The target is a chlorite dismutase family protein from Undibacterium.

Target sequence: MKNFYSFVGSDVGLWNVTNQNTIVGSALESVQRIEVINSPLNKLTEQGVWALQGFTSNVRYANRNEIVKLQAAQEGLNRNASVCAALIPIKKNAQWWAMSQDERRSIFEEQSHHTEIGLGYLPEIARQLHHSRDLGEQFDFITWFEFAPEHTELFNQLLAQLRATKEWQFVDREIDIRLEKKA

Starting binder sequence: HPGETLNEKVARLRSRAILQHVVDDYRSVTGKLPTPDQHAQLAVLIRRYVEDDAMTDDATNEEMFAILDQ

Computed backbone of the complex, before any changes:
Amino acid sequence: MKNFYSFVGSDVGLWNVTNQNTIVGSALESVQRIEVINSPLNKLTEQGVWALQGFTSNVRYANRNEIVKLQAAQEGLNRNASVCAALIPIKKNAQWWAMSQDERRSIFEEQSHHTEIGLGYLPEIARQLHHSRDLGEQFDFITWFEFAPEHTELFNQLLAQLRATKEWQFVDREIDIRLEKKA
Amino acid sequence: HPGETLNEKVARLRSRAILQHVVDDYRSVTGKLPTPDQHAQLAVLIRRYVEDDAMTDDATNEEMFAILDQ
Repeated sequence: MKNFYSFVGSDVGLWNVTNQNTIVGSALESVQRIEVINSPLNKLTEQGVWALQGFTSNVRYANRNEIVKLQAAQEGLNRNASVCAALIPIKKNAQWWAMSQDERRSIFEEQSHHTEIGLGYLPEIARQLHHSRDLGEQFDFITWFEFAPEHTELFNQLLAQLRATKEWQFVDREIDIRLEKKA
Repeated sequence: HPGETLNEKVARLRSRAILQHVVDDYRSVTGKLPTPDQHAQLAVLIRRYVEDDAMTDDATNEEMFAILDQ
């Protein structure tokens, strides 16, 4: 299904879990692998322990300058050297969702510089954002990152920068799942 | 929604979310809400986008601008 992804925590799949750390809130059950499926799931796969589901979308109303910035934030996924990845589900608290869209956008970009920070790590750290909250799922956003092994510390710096923003004060659940392609 | 398949449910939820994002964006950029006719046209466009794998993001955005920038 176009622009829809399921991330299954299991003991099968292309990606080996090298570390799983609860940053804030409740944990996910520890798993050995992540299976990435380009489709919604009706139920867990036979080997599945949990699943995270979300969709991407580039259908946005913006002025021309904003469209250029959004296009420049395009991720470089599926590069041969990018044998490392991270799966980062997050949930934002009730205070965040009680705000207007204008207030959320102000905190996200004008105060926290979220997109600008991410742009500073391109092309080395590729990313894809998945919306999950609208599906009635347990996390609001699921972000996938890909990078080469030599950029692991650069990725750690990106996450540390994001986690230090005003926006991250509204995060009440975050899991950091580090991955390597199965040999 | 009784009798709805998984794919129909996902299409409905995605369409609703994307429509809301477009309306919120339009309000943020212009200070306006879509007219009821524009809103109805957006809903049809976005449902088609979600259900038709051949419909690209760029083609959808061009039609969206044609609806909203009339």

All structures and binding outcomes here were predicted by computation, and none was measured experimentally.

## Round 1: A17Y

Under A17Y, the predicted interface became much weaker than that of the starting design, which remained the reference. Ala17, in the binder's first helix, had sat against target Phe55 and Asp134. Tyrosine kept Phe55 but traded Asp134 for His131, suggesting that the ring was too large for alanine's place.

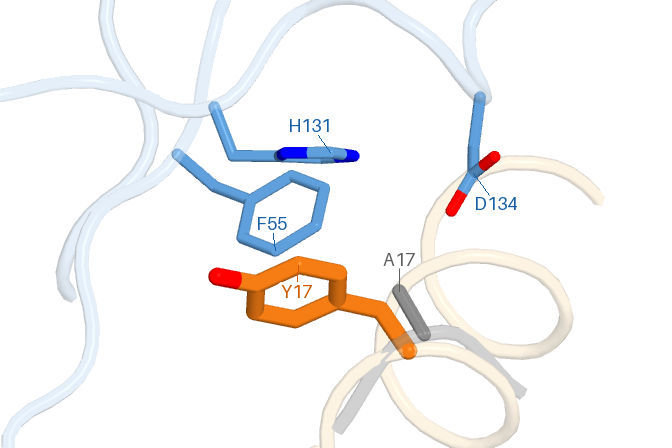
A17Y beside target Phe55, His131 and Asp134, with the old side chain gray, the new one orange and target residues blue. Here and below, any dashes link polar atoms that lie close in one sampled model; the text counts only contacts that most of the models share.

## Round 2: R14L+D24E+Y26H

For this binder, R14L+D24E+Y26H was predicted to hinder binding and was dropped. All three mutations lay in helix 1. Leu14 still touched target Phe4 and Phe55 but could not make arginine's hydrogen bond to the Lys2 backbone. Glu24 stayed against target Gln101, while His26 lost tyrosine's contact with target Tyr61. Either loss could have contributed.

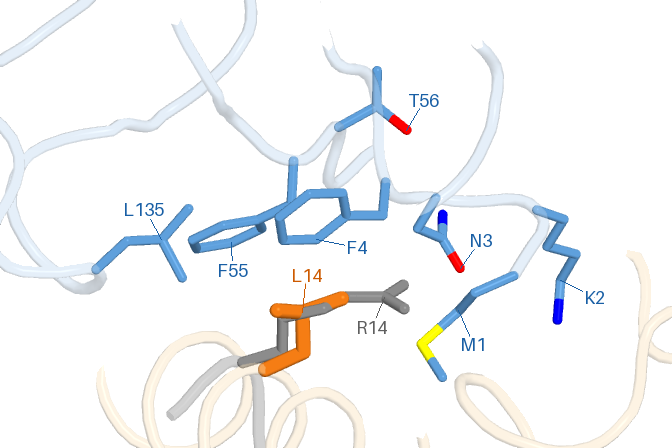
R14L near target Lys2, Phe4 and Phe55.

## Round 3: D57Y+F65M+L68R

The D57Y+F65M+L68R variant looked like a far worse binder than the reference in the prediction. It could not be placed reliably on the target. In the reference's third helix, Asp57 hydrogen-bonded to target Asn58, and Phe65 and Leu68 lay against target Tyr61. Enlarging the polar residue or adding charge beside that ring may have been disruptive.

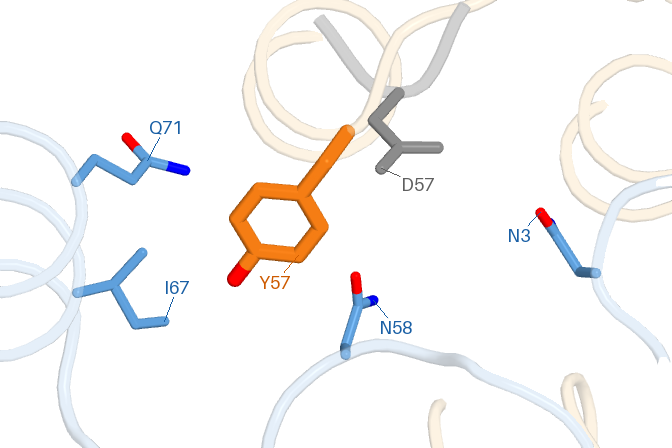
D57Y near target Asn3, Asn58 and Gln71.

## Round 4: R14L+V22Y+D52E

With R14L+V22Y+D52E, modelled engagement with the target faded sharply. Binder Tyr22 reached target Val59, Arg60 and Tyr61, where valine had made only glancing contact. However, the hydrogen bonds to target Lys2 from binder position 14 and loop residues 52 and 55 all disappeared. The added packing may not have made up for loosening the target's N-terminus.

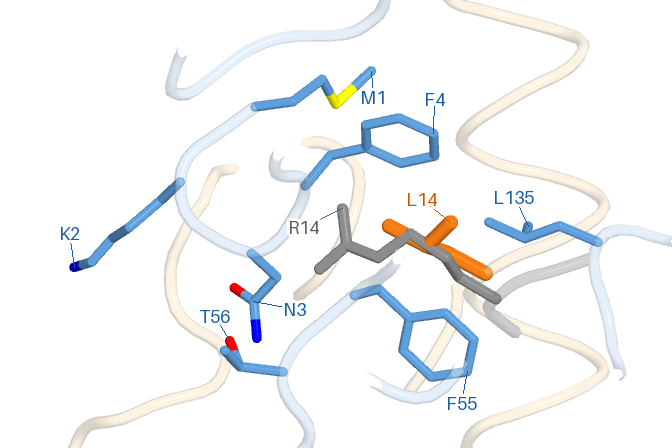
R14L beside target Lys2, Asn3, Phe4 and Phe55.

## Round 5: F65Y

According to the prediction, F65Y bound far worse than the reference. Binder Phe65 had rested against target Tyr61 and Ile67, and adding just a hydroxyl left no dependable binding position. A polar tip may have been unwelcome in this hydrophobic contact, though no reliable structure showed the cause.

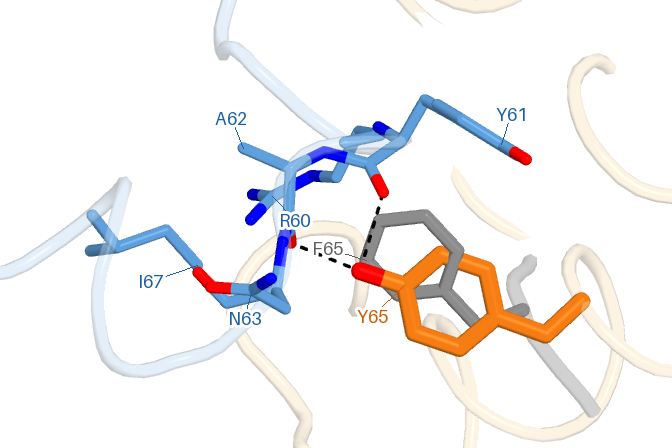
F65Y near target Tyr61, Ala62 and Ile67.

## Round 6: L6V+A17Y+D53L

For L6V+A17Y+D53L, predicted binding deteriorated severely. The complex could not be modelled with confidence. Binder Leu6 had covered target Pro40, Leu41 and Asn42, while loop residue Asp53 only grazed target Lys2. Because A17Y had already been costly alone, this round said little about the other mutations.

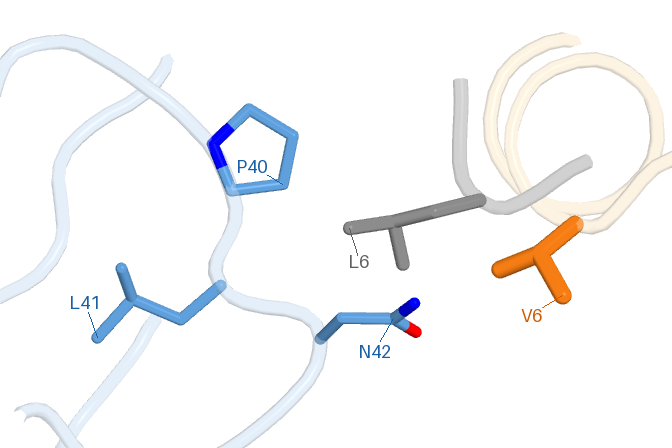
L6V near target Pro40, Leu41 and Asn42, with the variant overlaid on the earlier design's pose.

## Round 7: L6I+Y26H+M64F

Under L6I+Y26H+M64F, the computed interface weakened greatly, with no convincing arrangement on the target. Binder Tyr26 and Met64 had both touched target Tyr61, and Met64 also met Arg60. A more polar ring and a stiffer, bulkier side chain may have upset that cluster, but the change at binder Leu6 could also have mattered.

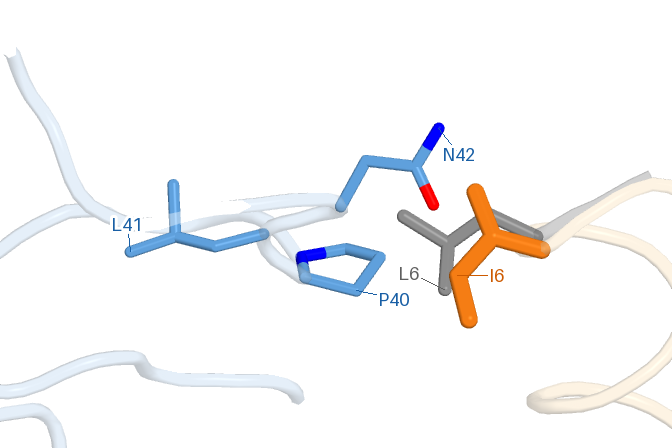
L6I near target Pro40, Leu41 and Asn42, with the variant superimposed on the earlier design's pose.

## Round 8: V29A

V29A was predicted to be roughly binding-neutral, so valine stayed. Alanine at this helix 1 position still reached target Tyr61, suggesting that valine's extra methyl groups contributed little.

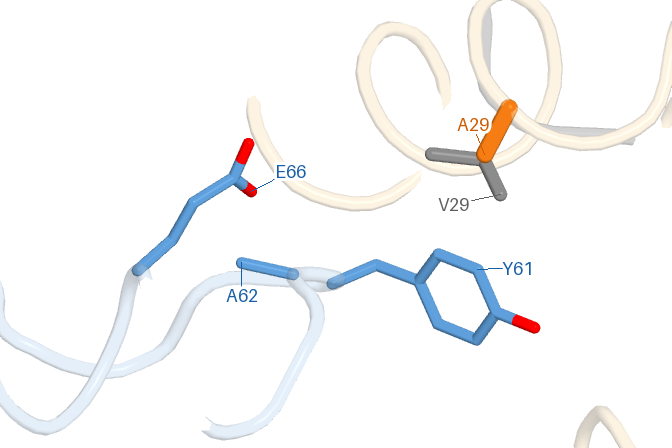
V29A near target Tyr61, Ala62 and Glu66.

## Round 9: L6M+R14T+I18Y

In the model, L6M+R14T+I18Y looked like a much poorer binder than the reference. The binder shifted, and Met6 found no lasting contact. Thr14 kept only target Phe4, while Tyr18 swapped target Ser57 for Phe55 and retained Val59. Binder Val10 also left target Met1 and Pro40, so the beginning of helix 1 appeared to have lost its hold.

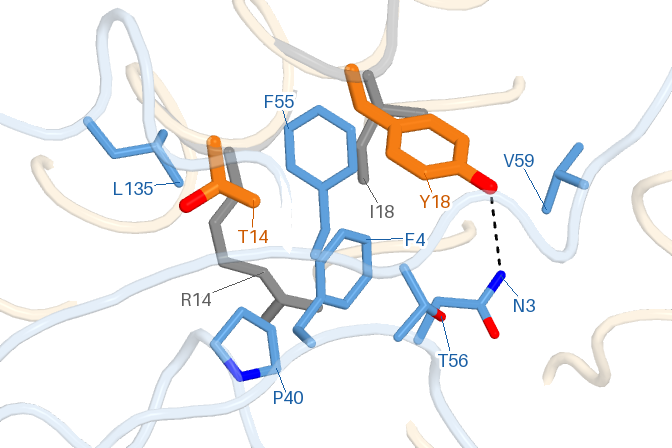
I18Y and R14T near target Phe4, Phe55 and Val59, with the old binder overlaid on the new pose.

## Round 10: L13F+D53E+D57F

The L13F+D53E+D57F variant's predicted engagement fell steeply. No trustworthy complex emerged. Binder Leu13 had met target Leu135, Asp53 had been peripheral, and Asp57 had hydrogen-bonded to target Asn58. Phenylalanine could not supply that side-chain bond, although crowding at position 13 was also possible.

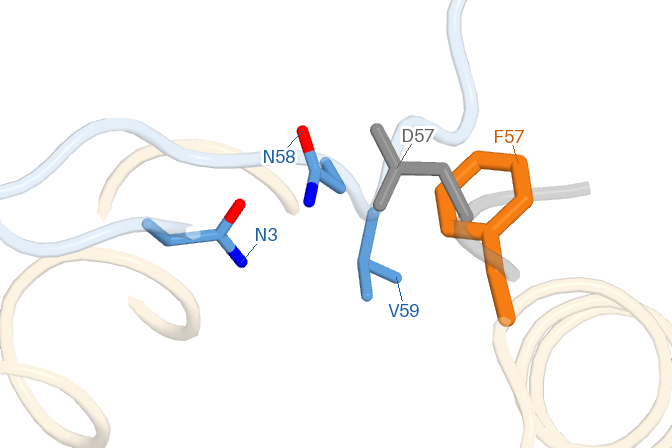
D57F near target Asn3, Asn58 and Val59.

## Round 11: H21W

According to the prediction, H21W bound better than the reference, and it became the new reference. His21, in helix 1, had touched only target His131. Tryptophan kept that contact and added Phe55, so its broader ring probably helped by spanning both aromatic residues on the target's strands.

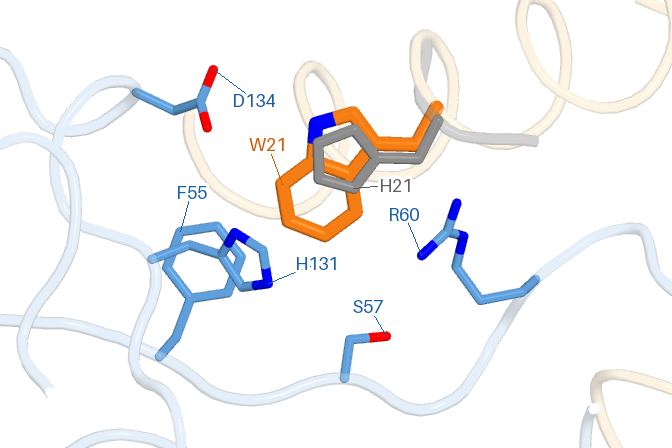
H21W beside target Phe55, Arg60 and His131.

## Round 12: W21L

For W21L, predicted binding deteriorated, and tryptophan was retained. Like the original histidine, leucine touched target His131 but missed Phe55. Hydrophobicity alone seemed insufficient without the reach of the larger ring.

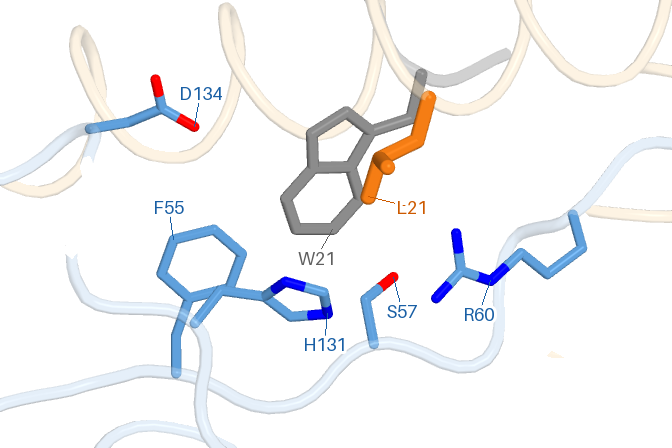
W21L beside target Phe55, Arg60 and His131.

## Round 13: I18Y+D25N+Y26F

Under I18Y+D25N+Y26F, the modelled interface became weaker. Binder Tyr18 gained target Phe55 and a hydrogen bond to the Thr56 backbone but lost Val59, while Phe26 still met target Tyr61. Neutral Asn25 gave up aspartate's salt bridges to target Arg60 and Arg105 and its hydrogen bonds to Gln101 and the Tyr61 backbone. Losing that network was the likeliest cost, though it was not tested alone.

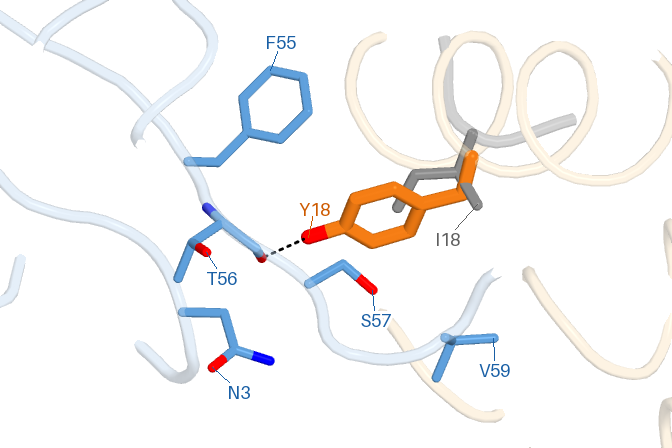
I18Y near target Phe55, Thr56, Ser57 and Val59.

## Round 14: W21H+Q41R+E63Q

W21H+Q41R+E63Q was predicted to hinder binding severely. Binder His21 left target Phe55 and His131 and only brushed Arg133, Gly136 and Glu137. Binder positions 41 and 63 had no stable target contact before or after. Removing tryptophan probably contributed, but the contacts did not explain the displacement, since histidine had reached His131 in the starting design.

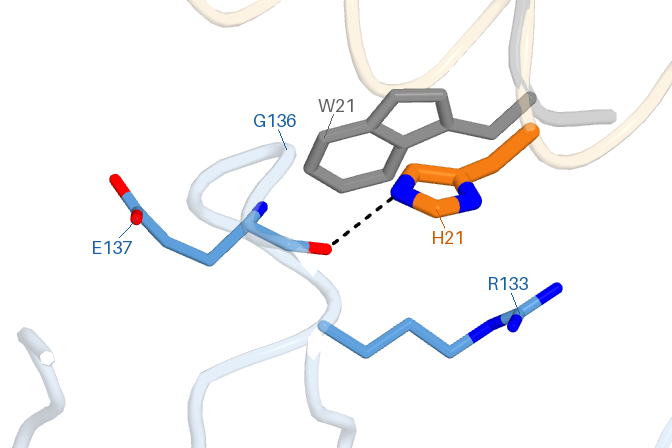
W21H near target Arg133, Gly136 and Glu137, with the old binder superimposed on the new pose.

## Round 15: N7L+D57Y+D58L

The N7L+D57Y+D58L variant looked far worse than the reference in the prediction. Its placement on the target was uncertain. Binder Asn7 had touched target Met1, while Asp57 and Asp58 had hydrogen-bonded to target Asn58 and Gln71, respectively. Bulky, largely nonpolar replacements probably suited those amide partners poorly.

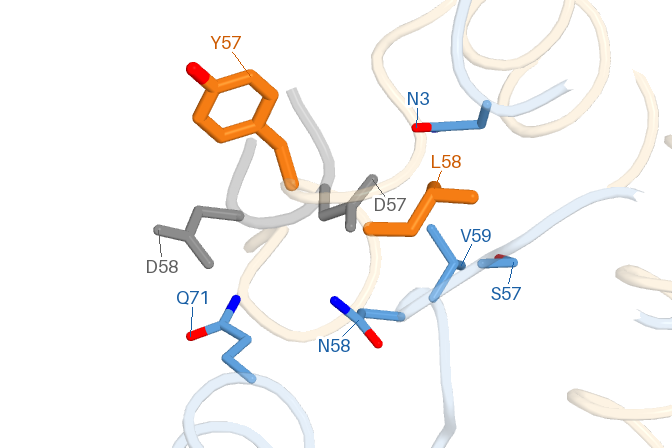
D57Y and D58L near target Asn58 and Gln71, with the variant overlaid on the earlier design's pose.

## Round 16: V10I+R14M+S28A

With V10I+R14M+S28A, predicted engagement intensified, and all three mutations entered the reference. Binder Ile10 added target Met1 to valine's contacts with Phe4 and Pro40. Met14 lay against target Met1 and Phe55, giving up Phe4 and the Lys2 hydrogen bond, while binder Asp53 gained a bond to the Lys2 backbone. Ala28 lost serine's hydrogen bond to target Asp102.

Better hydrophobic packing around Met1 may have outweighed the losses, but no mutation could be credited separately. Arg14's hydrogen bond was evidently dispensable here, so its loss alone was an incomplete explanation for rounds 2 and 4.

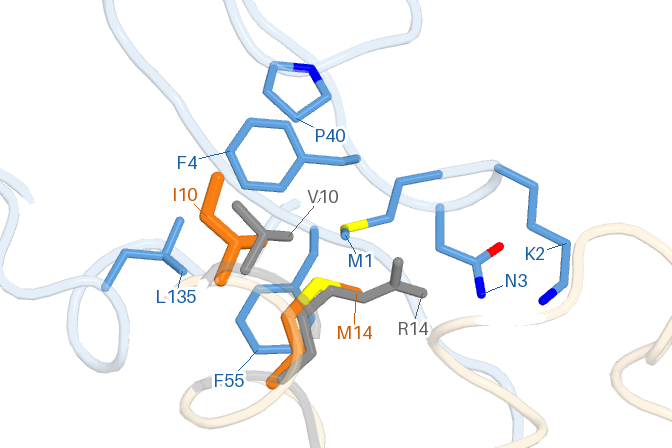
R14M and V10I near target Met1, Phe4, Pro40 and Phe55.

## Round 17: R27V+D52K+F65W

According to the prediction, R27V+D52K+F65W bound about as well as the reference and was not adopted. Binder position 27 lost only a marginal contact with target Asp102. Lys52 kept the hydrogen bond to target Lys2 despite the charge reversal, consistent with that bond using the binder's backbone. Trp65 preserved contacts with target Tyr61 and Arg64, arguing against size alone as the problem with F65Y.

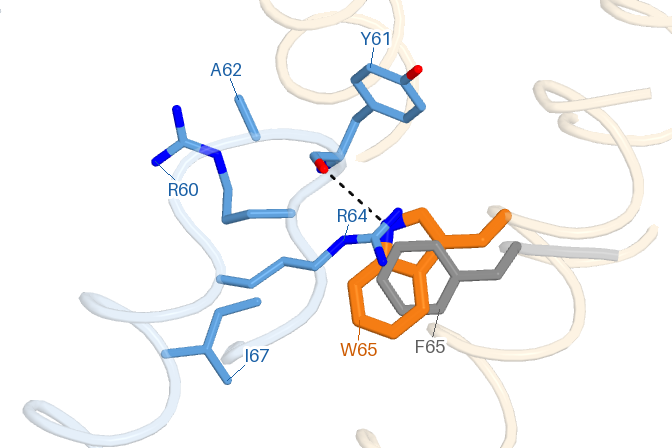
F65W near target Tyr61, Arg64 and Ile67.

## What the predictions favored

The best design carried V10I+R14M+H21W+S28A. It had a confidently modelled interface and was predicted to bind far better than the starting design.

Final binder sequence: HPGETLNEKIARLMSRAILQWVVDDYRAVTGKLPTPDQHAQLAVLIRRYVEDDAMTDDATNEEMFAILDQ

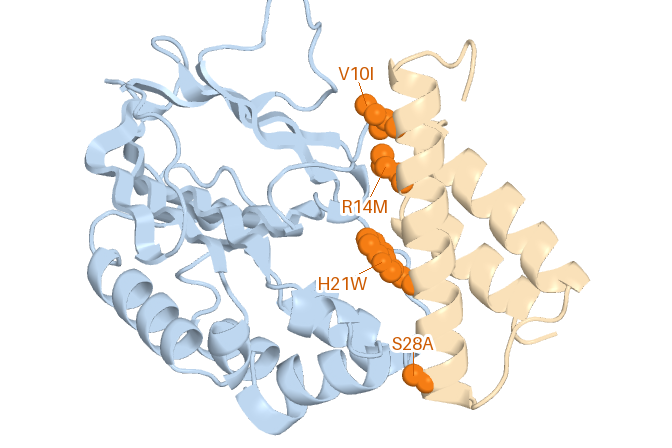
The final complex, with the target pale blue, the binder pale orange and side chains that differ from the start shown as orange spheres.

The predictions favored a hydrophobic face on helix 1. The clearest preference was tryptophan at binder position 21, spanning target Phe55 and His131, with a small residue at 17. Binder Ile10, Leu13, Met14 and Ile18 completed that face against target Met1, Phe4, Pro40, Phe55, Val59 and Leu135.

Target Tyr61 was surrounded by binder Tyr26, Val29, Thr30, Met64, Phe65, Leu68 and Asp69. This mostly nonpolar cluster tolerated alanine at 29 and, in combination, tryptophan at 65. The favored polar anchors were binder Asp25 against target Arg60, Asp57 and Asn61 at target Asn58, and the backbone of residues 49, 52 and 55 at target Lys2.

The firmest changes to avoid, each tested alone, were tyrosine at binder position 17 or 65 and leucine at 21. Replacing Leu6, neutralizing Asp25, or putting an aromatic residue at 18 or 57 was also disfavored, though only ever alongside other mutations.